Engineer: The target is a MoaD/ThiS family protein from unclassified Deltaproteobacteria: MKIKVKLFGELRRKIPDYRPDKGLEMDIPEGSKIADLLVLLGIPASPGATVIMEGRILPLEEKLSHGSLVNIFHVMFGG

The starting antibody Fv, numbered sequentially along its heavy (HC) and light (LC) chains: VH: EVQLVQSGAEVKKPGASVKVSCKASGYLTPLYAMYWVRQAPGQGLEWIGEIYWYFGKANFNEKFKSRATLTVDTSTSTAYLELSSLRSEDTAVYYCARGSFSSYWGQGTLVTVSS VL: DIQMTQSPSSLSASVGDRVTITCKASQNIKNFLAWFQQKPGKAPKGLIRSASDLQSGVPSRFSGSGSGTDFTLTISSLQPEDFATYYCQQDYSSTPTFGQGTKVEIK

Here is the predicted structure of the unmutated complex.
């Protein structure tokens, strides 16, 4: 299935040549979870990654859907 | 720069198998599935299946599921399509392509099945 | 499987003409529709994704529109390099399918 990922803050350094205006289009197996996406991107799940889809913070066990737009933020500690 | 380079043309007899390779170059290979699509002479495009580089999972068009095998070798960045029990109607150009709606396609591999 | 039907199957046109190709899906596919161009002896080339999003490096004379079941590819001013066969593809279902193609020929 196809998804679009937008990375924010320091996470943008994880992907060479990342373009904030276009985001990252990528393919992931049907039934994949947010945790699997973070593994694929090399983003540690803890501490500090927050995943937002359609304005909601989602748990790592949430399944992704074809055509999903996923926003990934690094949560700043001490805030 | 993304490039997909496929193996050369094959001539096979009915009942044989063929294995087509597709070597991918480019940083983003793990983030995209590899699609396999074929085109019989004078005909349209037909999706065979897909494989995910990192997870190794493959999905198939039901038409091919019993005869097709998709594999990847991540150390060489090469994907493979193997099609068994070949028939004359399997004569086609076989393409690899990067992911859904991909703008990157291999050059095609002609497989001819004839007695 | 979702059937994709293109119209017309072929057309003849002159350089500078406006060309319109339609694609109909057998069920609602939202905007999960792509357009491809293929020249003889060459691999297909992606033109449009998500019904209307122009692929990188594709000339602005190409445009796509539609959603649901009815989609259109438009070439605003046909160029010599645009004589080719055009395919639509749906990626809404787990088995992507293509239209039968539309051949654009020199008049």
């Amino acid at each position: 299935m196809k998804i679009k990922v937008k990375l924010f803050g320091e996470l943008r350094r994880k992907i060479p040549d990342y373009r904030p205006d276009k985001g990252l289009e990528m393919d992931i197996p049907e039934g994949s979870k947010i945790a699997d996406l973070l593994v694929l991107l090399g983003i540690p799940a803890s501490p500090g990654a927050t995943v937002i889809m359609e304005g909601r913070i989602l748990p790592l066990e949430e399944k992704l859907s074809h055509g999903s737009l996923v926003n990934i933020f690094h949560v700043m500690f001490g805030g | 720069e993304v490039q997909l380079v496929q193996s050369g043309a094959e001539v096979k007899k009915p009942g044989a198998s063929v294995k087509v390779s597709c070597k991918a170059s480019g940083y983003l290979t793990p983030l995209y599935a590899m699609y396999w699509v074929r085109q019989a002479p004078g005909q349209g495009l037909e999706w065979i299946g897909e494989i995910y580089w990192y997870f190794g999972k493959a999905n198939f068009n039901e038409k091919f599921k019993s005869r097709a095998t998709l594999t990847v070798d991540t150390s060489t960045s090469t994907a493979y399509l193997e099609l068994s029990s070949l028939r004359s109607e399997d004569t086609a150009v076989y393409y690899c392509a990067r992911g859904s709606f991909s703008s990157y396609w291999g050059q095609g591999t002609l497989v001819t099945v004839s007695s | 499987d979702i059937q994709m039907t293109q119209s017309p199957s072929s057309l003849s046109a002159s350089v500078g003409d406006r060309v319109t190709i339609t694609c109909k899906a057998s069920q609602n596919i939202k905007n999960f529709l792509a357009w491809f161009q293929q020249k003889p002896g060459k691999a297909p080339k992606g033109l449009i994704r998500s019904a209307s999003d122009l692929q990188s490096g594709v000339p602005s004379r190409f445009s796509g529109s539609g959603s649901g079941t009815d989609f259109t590819l438009t070439i605003s001013s046909l160029q010599p390099e645009d004589f080719a066969t055009y395919y639509c593809q749906q990626d809404y279902s787990s088995t992507p399918t293509f239209g039968q193609g539309t051949k654009v020929e020199i008049k």

Analyst: Every structure and outcome here is a computed prediction, with nothing measured in an assay.

Engineer: The first trial is HC A33→S in CDR-H1 and HC S102→T in CDR-H3. The alanine packs against target D27 and hydrogen-bonds to it through its own backbone, while the serine has no steady contact. What happens?

Analyst: The variant ranks higher and becomes the incumbent. HC S33 keeps both interactions, and HC T102 makes no lasting contact. HC Y27 leaves target P16, and HC L31 leaves target L40. These contacts don't explain the gain.

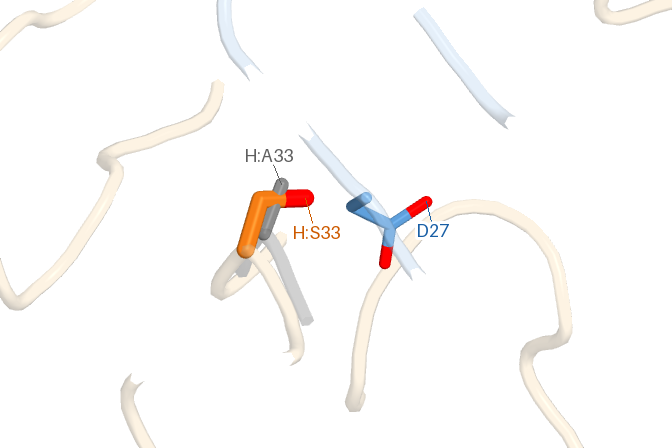
HC A33→S beside target D27, with the old side chain gray, the new one orange and the target blue. Dashes in these pictures mark polar contacts in a single prediction; some don't hold up in repeat predictions, and the text doesn't count them.

Engineer: Next come HC L31→A, LC N31→D and LC F32→N. The leucine rests on target L24 and M26 and pairs backbones with D27. In CDR-L1, the asparagine has no regular partner and the phenylalanine covers target H66 and G67.

Analyst: Predicted binding is greatly reduced, and the model finds no convincing placement. Removing nonpolar bulk from both chains probably leaves too little to bury against the target.

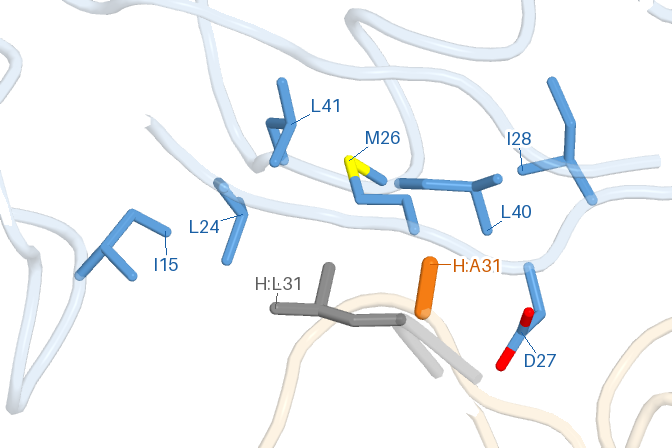
HC L31→A with target L24, M26, D27, L40 and L41.

Engineer: What about HC Y32→L, HC S33→R and HC K57→F? The tyrosine lies on target M26, the serine bonds to D27, and the CDR-H2 lysine grazes P29 and E30.

Analyst: That ranks far lower, with no reliable pose. Arginine might look like a partner for target D27, but it may be too large where the backbone already comes so close.

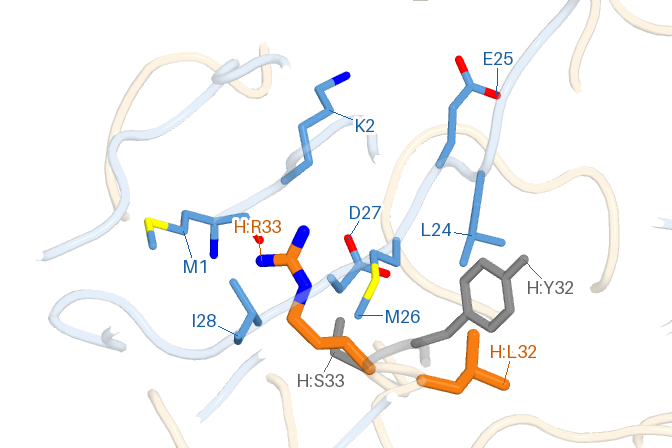
HC S33→R and HC Y32→L laid onto the incumbent's pose, near target E25, M26 and D27.

Engineer: Now HC P30→H, HC F55→W and LC S50→W. The CDR-H1 proline only brushes target L40, the CDR-H2 phenylalanine sits on P29 and L40, and the CDR-L2 serine hardly reaches K2.

Analyst: It comes out far ahead in the prediction and is the new incumbent. HC H30 hydrogen-bonds to the backbone of target L40. HC W55 extends its packing to target I28 and D36, bridging strand and helix. LC W50 lies against target K2 and hydrogen-bonds to E25. Larger rings plausibly fill unused space while offering NH donors, though the credit can't be divided.

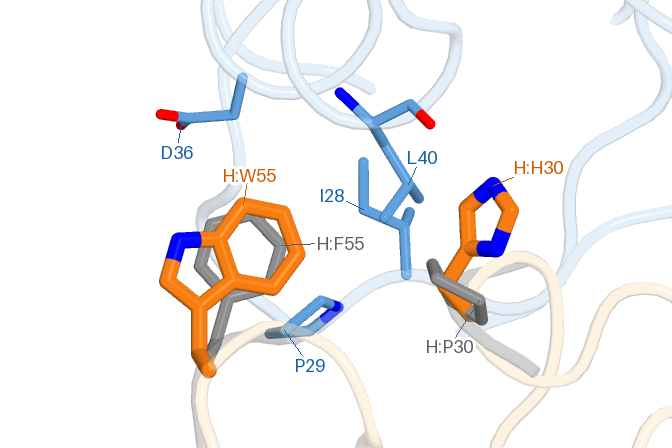
HC F55→W and HC P30→H with target I28, P29, D36 and L40.

Engineer: Then HC Y32→K, HC Y52→R and LC F32→K. HC Y32 bonds to the backbone of target E25 and touches M26. HC Y52, in CDR-H2, bonds to the backbones of target M1 and I28 and lies along D27 to P29. LC F32 covers target H66 and G67.

Analyst: This is expected to be a much weaker binder, and its position is unresolved. Flexible, charged side chains probably can't replace the flat rings, even near acidic residues.

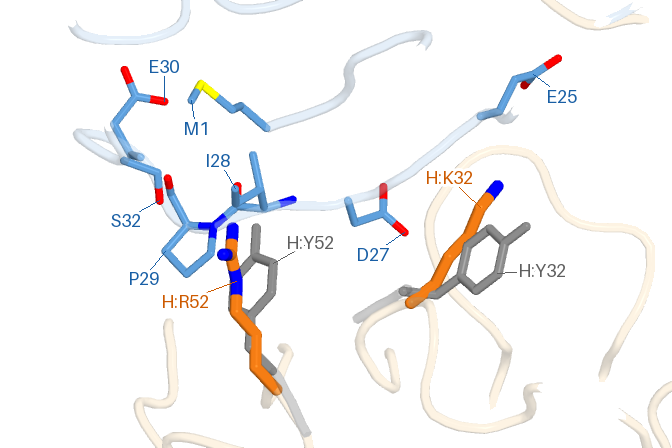
HC Y52→R and HC Y32→K laid onto the incumbent's pose, near target M1, E25, D27, I28 and P29.

Engineer: How do HC S33→R, HC Y35→S and LC F32→L fare? They replace the serine bonded to target D27, a CDR-H1 tyrosine skimming K2, and the ring over H66 and G67.

Analyst: They fall far behind in the prediction, without a dependable pose. Crowding by the arginine is again a suspect, but either lost ring could also matter.

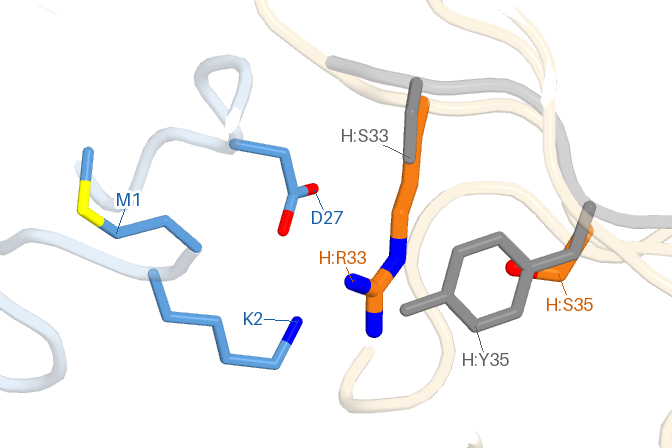
HC S33→R and HC Y35→S with target M1, K2 and D27.

Engineer: Consider HC Y52→D, HC G99→P and LC R49→K. The tyrosine holds target M1 and D27 to P29, the CDR-H3 glycine grazes D27, and the framework arginine forms a salt bridge with E25.

Analyst: The design ranks far lower. LC K49 keeps the bridge and HC P99 packs on target D27, but HC D52 retains only the contact with P29. HC S33 rearranges its bonding to target D27, and HC E50 now sits near that like charge. Lost tyrosine contacts and repulsion may both contribute.

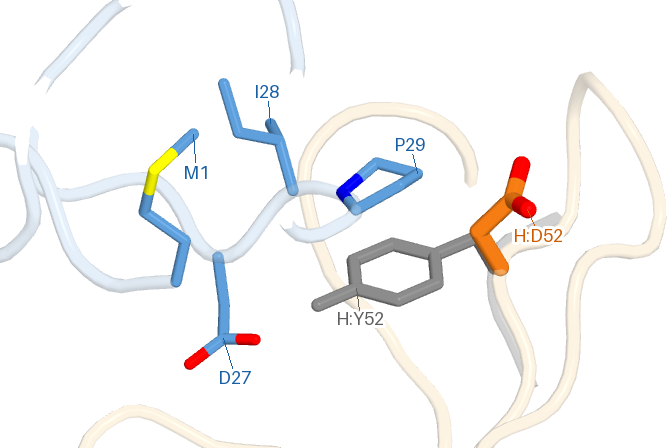
HC Y52→D with target M1, D27, I28 and P29.

Engineer: And HC L28→I, LC F32→Y and LC D91→N? The CDR-H1 leucine touches target P16, and the phenylalanine covers H66 and G67. The CDR-L3 aspartate forms a salt bridge with target K2, and its backbone bonds to H66.

Analyst: Predicted binding is essentially unchanged, so the incumbent stays. HC I28 still touches target P16, and LC Y32 adds a bond to the H66 backbone. LC N91 keeps its backbone bond but loses target K2, as does HC F101. Either the salt bridge matters little or the new bond offsets it.

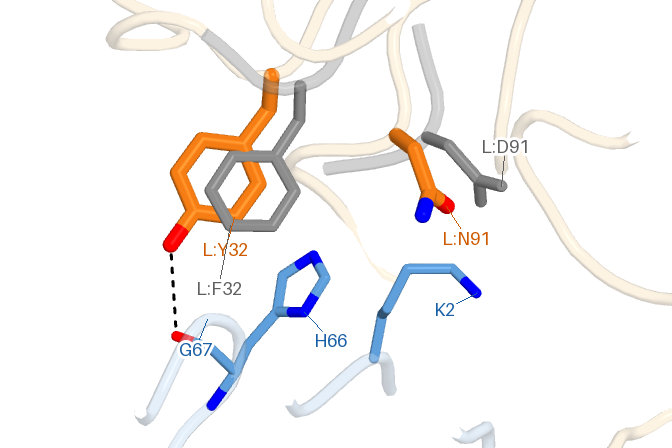
LC F32→Y and LC D91→N with target K2, H66 and G67.

Engineer: Suppose LC F32→Y, over target H66 and G67, comes with HC W55→F, where tryptophan spans target I28, P29, D36 and L40.

Analyst: That pair ranks lower. LC Y32 keeps its packing and bonds to the backbone of target G67, but HC F55 gives up I28 and D36. Since the tyrosine was tolerated in the previous combination, the smaller HC ring is the likelier cause.

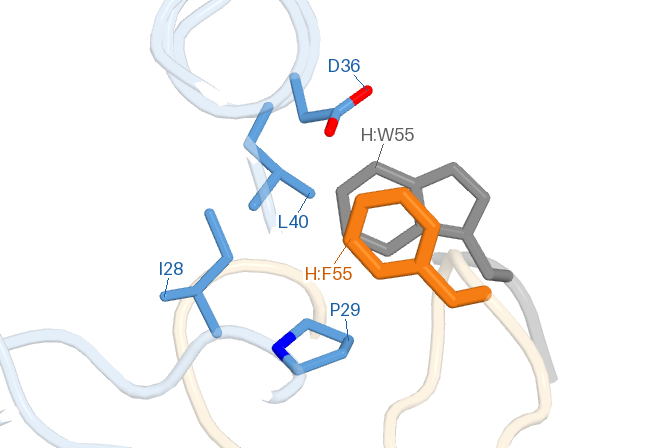
HC W55→F with target I28, P29, D36 and L40.

Engineer: Next are HC S33→N and HC Y52→F. The serine's backbone bonds to target D27, and the tyrosine bonds to M1 and I28 while packing along D27 to P29.

Analyst: Predicted binding drops sharply. HC N33 keeps its bond and packs on target D27. HC F52 preserves the packing but loses the bonds to the target backbone. That points to the tyrosine's hydroxyl, although the bulkier asparagine may share responsibility.

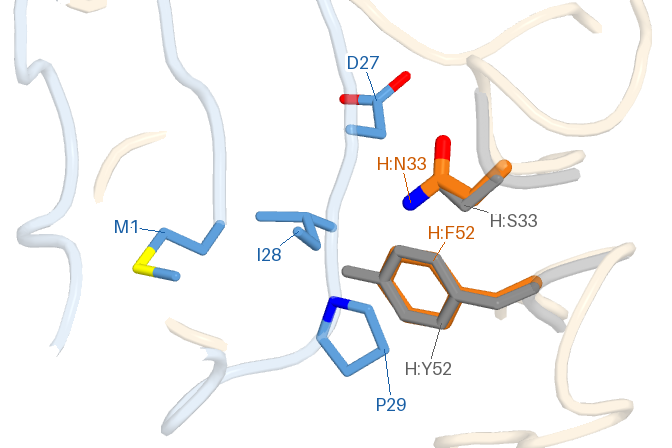
HC Y52→F and HC S33→N with target M1, D27, I28 and P29.

Engineer: What of HC Y54→F and LC R49→Y? This CDR-H2 tyrosine rests on target V39 and L40, and the arginine pairs with E25.

Analyst: It ranks about level, and the incumbent remains. HC F54 makes the same nonpolar contacts, so the hydroxyl seems dispensable here. LC Y49 trades the salt bridge for a hydrogen bond to target K4. CDR-H3 gains packing on target K2, I3 and E25, perhaps offsetting HC W55's lost contact with D36 and LC W50's lost bond to E25.

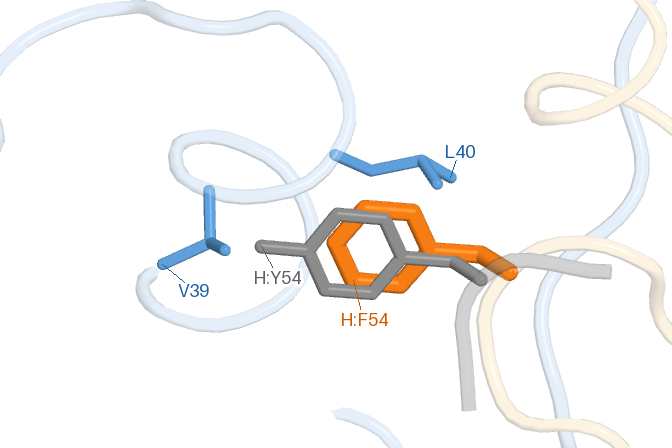
HC Y54→F with target V39 and L40.

Engineer: Take HC Y32→K, LC D91→E and LC Y92→N. HC Y32 engages target E25 and M26, LC D91 pairs with K2, and both CDR-L3 residues bond to H66 through their backbones.

Analyst: A weaker binder is expected. The LC replacements preserve those interactions. HC K32 lies along target E25 to D27 but lacks the bond to E25's backbone, and neighboring CDR-H1 contacts shift. The tyrosine may help position that loop.

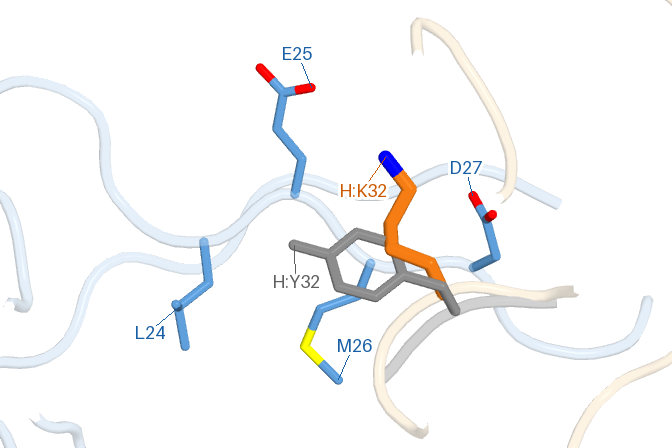
HC Y32→K with target L24, E25, M26 and D27.

Engineer: Now HC S33→E, HC Y52→E and HC F101→L. The serine bonds to target D27, the tyrosine holds M1 and D27 to P29, and the CDR-H3 phenylalanine leans on K2.

Analyst: It ranks far lower, and the model can't settle on a complex. Glutamates beside target D27 probably repel it, on top of the loss of the tyrosine's bonds.

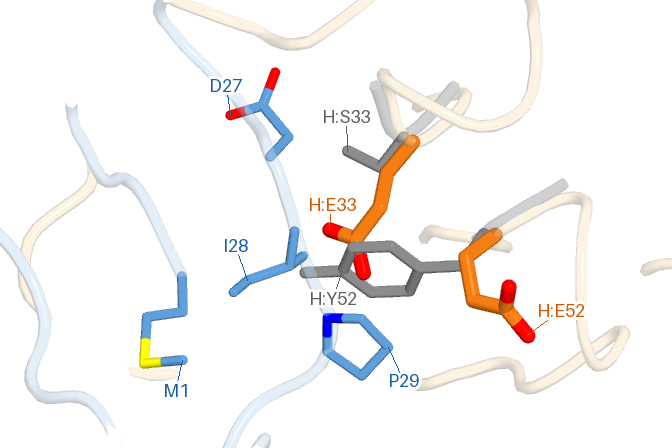
HC Y52→E and HC S33→E with target M1, D27, I28 and P29.

Engineer: How about HC L31→F, HC S100→V and LC D91→Q? The leucine packs on target L24 and M26, the CDR-H3 serine's backbone bonds to D27, and the aspartate pairs with K2.

Analyst: Predicted binding is reduced. HC F31 leaves target L24 but reaches I15, L40 and L41, and HC V100 adds packing along E25 to D27. LC Q91 swaps the salt bridge for a hydrogen bond. HC H30 loses its bond to target L40, so the extra bulk may disturb CDR-H1.

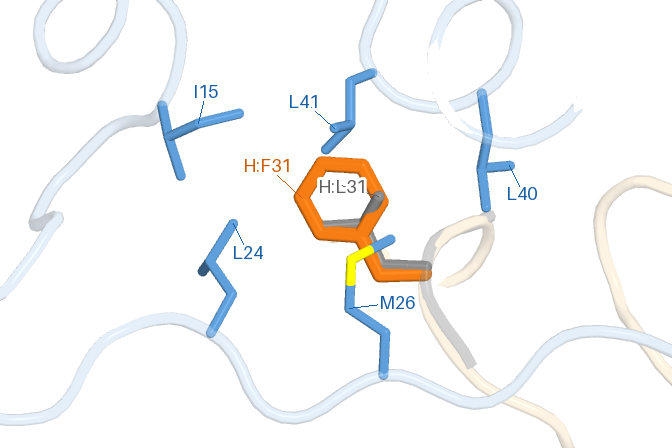
HC L31→F with target I15, L24, M26, L40 and L41.

Engineer: Then HC L28→Q, HC S33→G and HC S100→M. The leucine touches target P16, and both serines bond to D27 through their backbones.

Analyst: This comes out behind in the prediction. HC Q28 makes only glancing contact, HC G33 keeps its bond, and HC M100 loses its bond while packing on target K2 and E25 to D27. HC Y52 loses target M1 and bonds to D27, which HC E50 also approaches. LC D91 releases target H66. The methionine may be nudging the interface out of alignment.

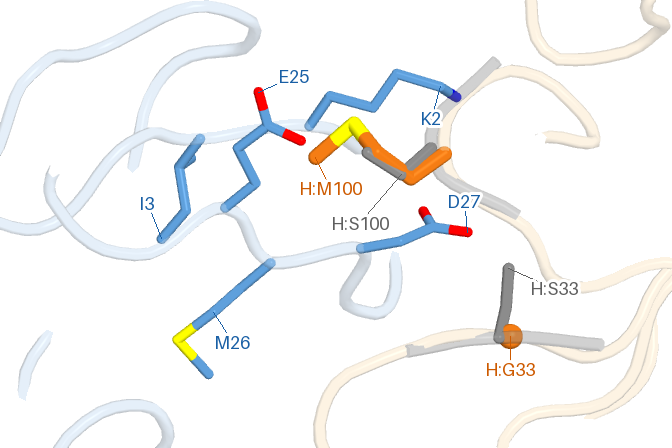
HC S100→M and HC S33→G with target K2, I3, E25, M26 and D27.

Engineer: What happens with HC Y52→I, HC F101→S and LC F32→D? Those rings meet target M1 and D27 to P29, target K2, and target H66 and G67, respectively.

Analyst: A far weaker binder is predicted, with no trustworthy placement. Stripping aromatic surface from separate loops probably removes too much support at once.

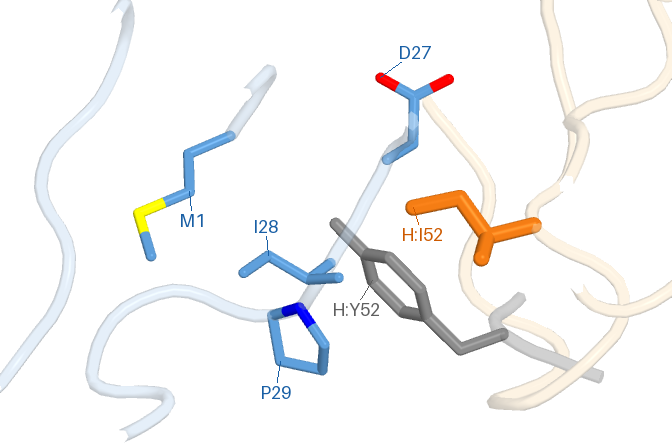
HC Y52→I with target M1, D27, I28 and P29.

Engineer: And HC Y32→W with LC F32→W? The tyrosine engages target E25 and M26, and the phenylalanine covers H66 and G67.

Analyst: The variant ranks lower. HC W32 keeps the bond to target E25 but moves from M26 to L24. LC W32 shifts from target H66 to K2, while LC W50 loses K2 and LC D91 loses its H66 bond. Larger rings here seem to displace existing contacts.

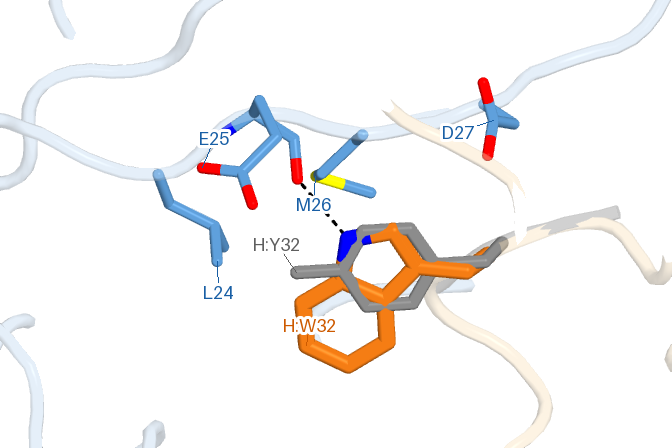
HC Y32→W with target L24, E25, M26 and D27.

Engineer: Consider HC Y32→L, LC W50→Y and LC Y92→N. HC Y32 engages target E25 and M26, LC W50 meets K2 and E25, and LC Y92's backbone bonds to H66.

Analyst: Predicted binding is greatly reduced. HC L32 still packs but loses the bond to target E25, and both LC replacements only skim their partners. HC H30 also loses its bond to target L40. Weakening both chains' grip together probably explains the drop.

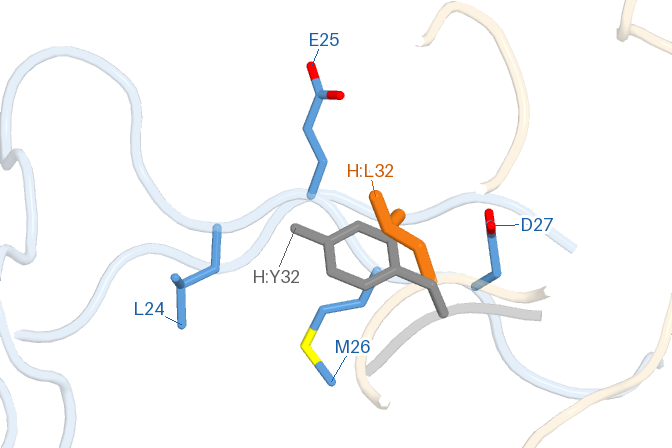
HC Y32→L with target L24, E25, M26 and D27.

Engineer: Which design is best overall?

Analyst: The incumbent from the fourth trial, carrying HC P30→H, HC A33→S, HC F55→W, HC S102→T and LC S50→W. It ranks far above the start, with a moderately confident predicted interface.

Its sequence is: VH: EVQLVQSGAEVKKPGASVKVSCKASGYLTHLYSMYWVRQAPGQGLEWIGEIYWYWGKANFNEKFKSRATLTVDTSTSTAYLELSSLRSEDTAVYYCARGSFTSYWGQGTLVTVSS VL: DIQMTQSPSSLSASVGDRVTITCKASQNIKNFLAWFQQKPGKAPKGLIRWASDLQSGVPSRFSGSGSGTDFTLTISSLQPEDFATYYCQQDYSSTPTFGQGTKVEIK

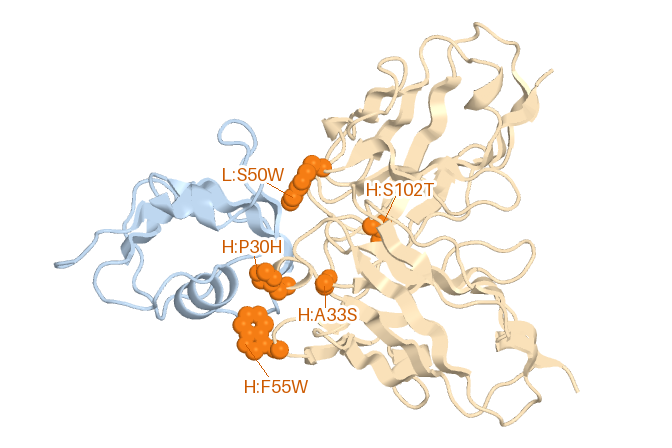
The final complex, with the target pale blue, the binder pale orange and side chains that differ from the start as orange spheres.

Engineer: So what does this target want from a binder?

Analyst: The predictions favor hydrogen bonds and aromatic packing along the target's L24 to I28 strand, though every mutation was judged in combination. They favor leucine at HC 31, tyrosine at HC 32 and 52, and small residues such as serine at HC 33 and 100, beside target D27. Every variant replacing either tyrosine ranks lower.

Toward the target's helix, they favor histidine at HC 30, tryptophan at HC 55, and tyrosine or phenylalanine at HC 54. Tryptophan at LC 50 suits target K2 and E25, while phenylalanine or tyrosine at LC 32 suits H66 and G67. The salt bridges from LC R49 and LC D91 appear replaceable.

They disfavor bulk or added charge beside target D27, losing the HC Y52 hydroxyl, replacing interface rings with non-aromatic side chains, and enlarging residues that already fit.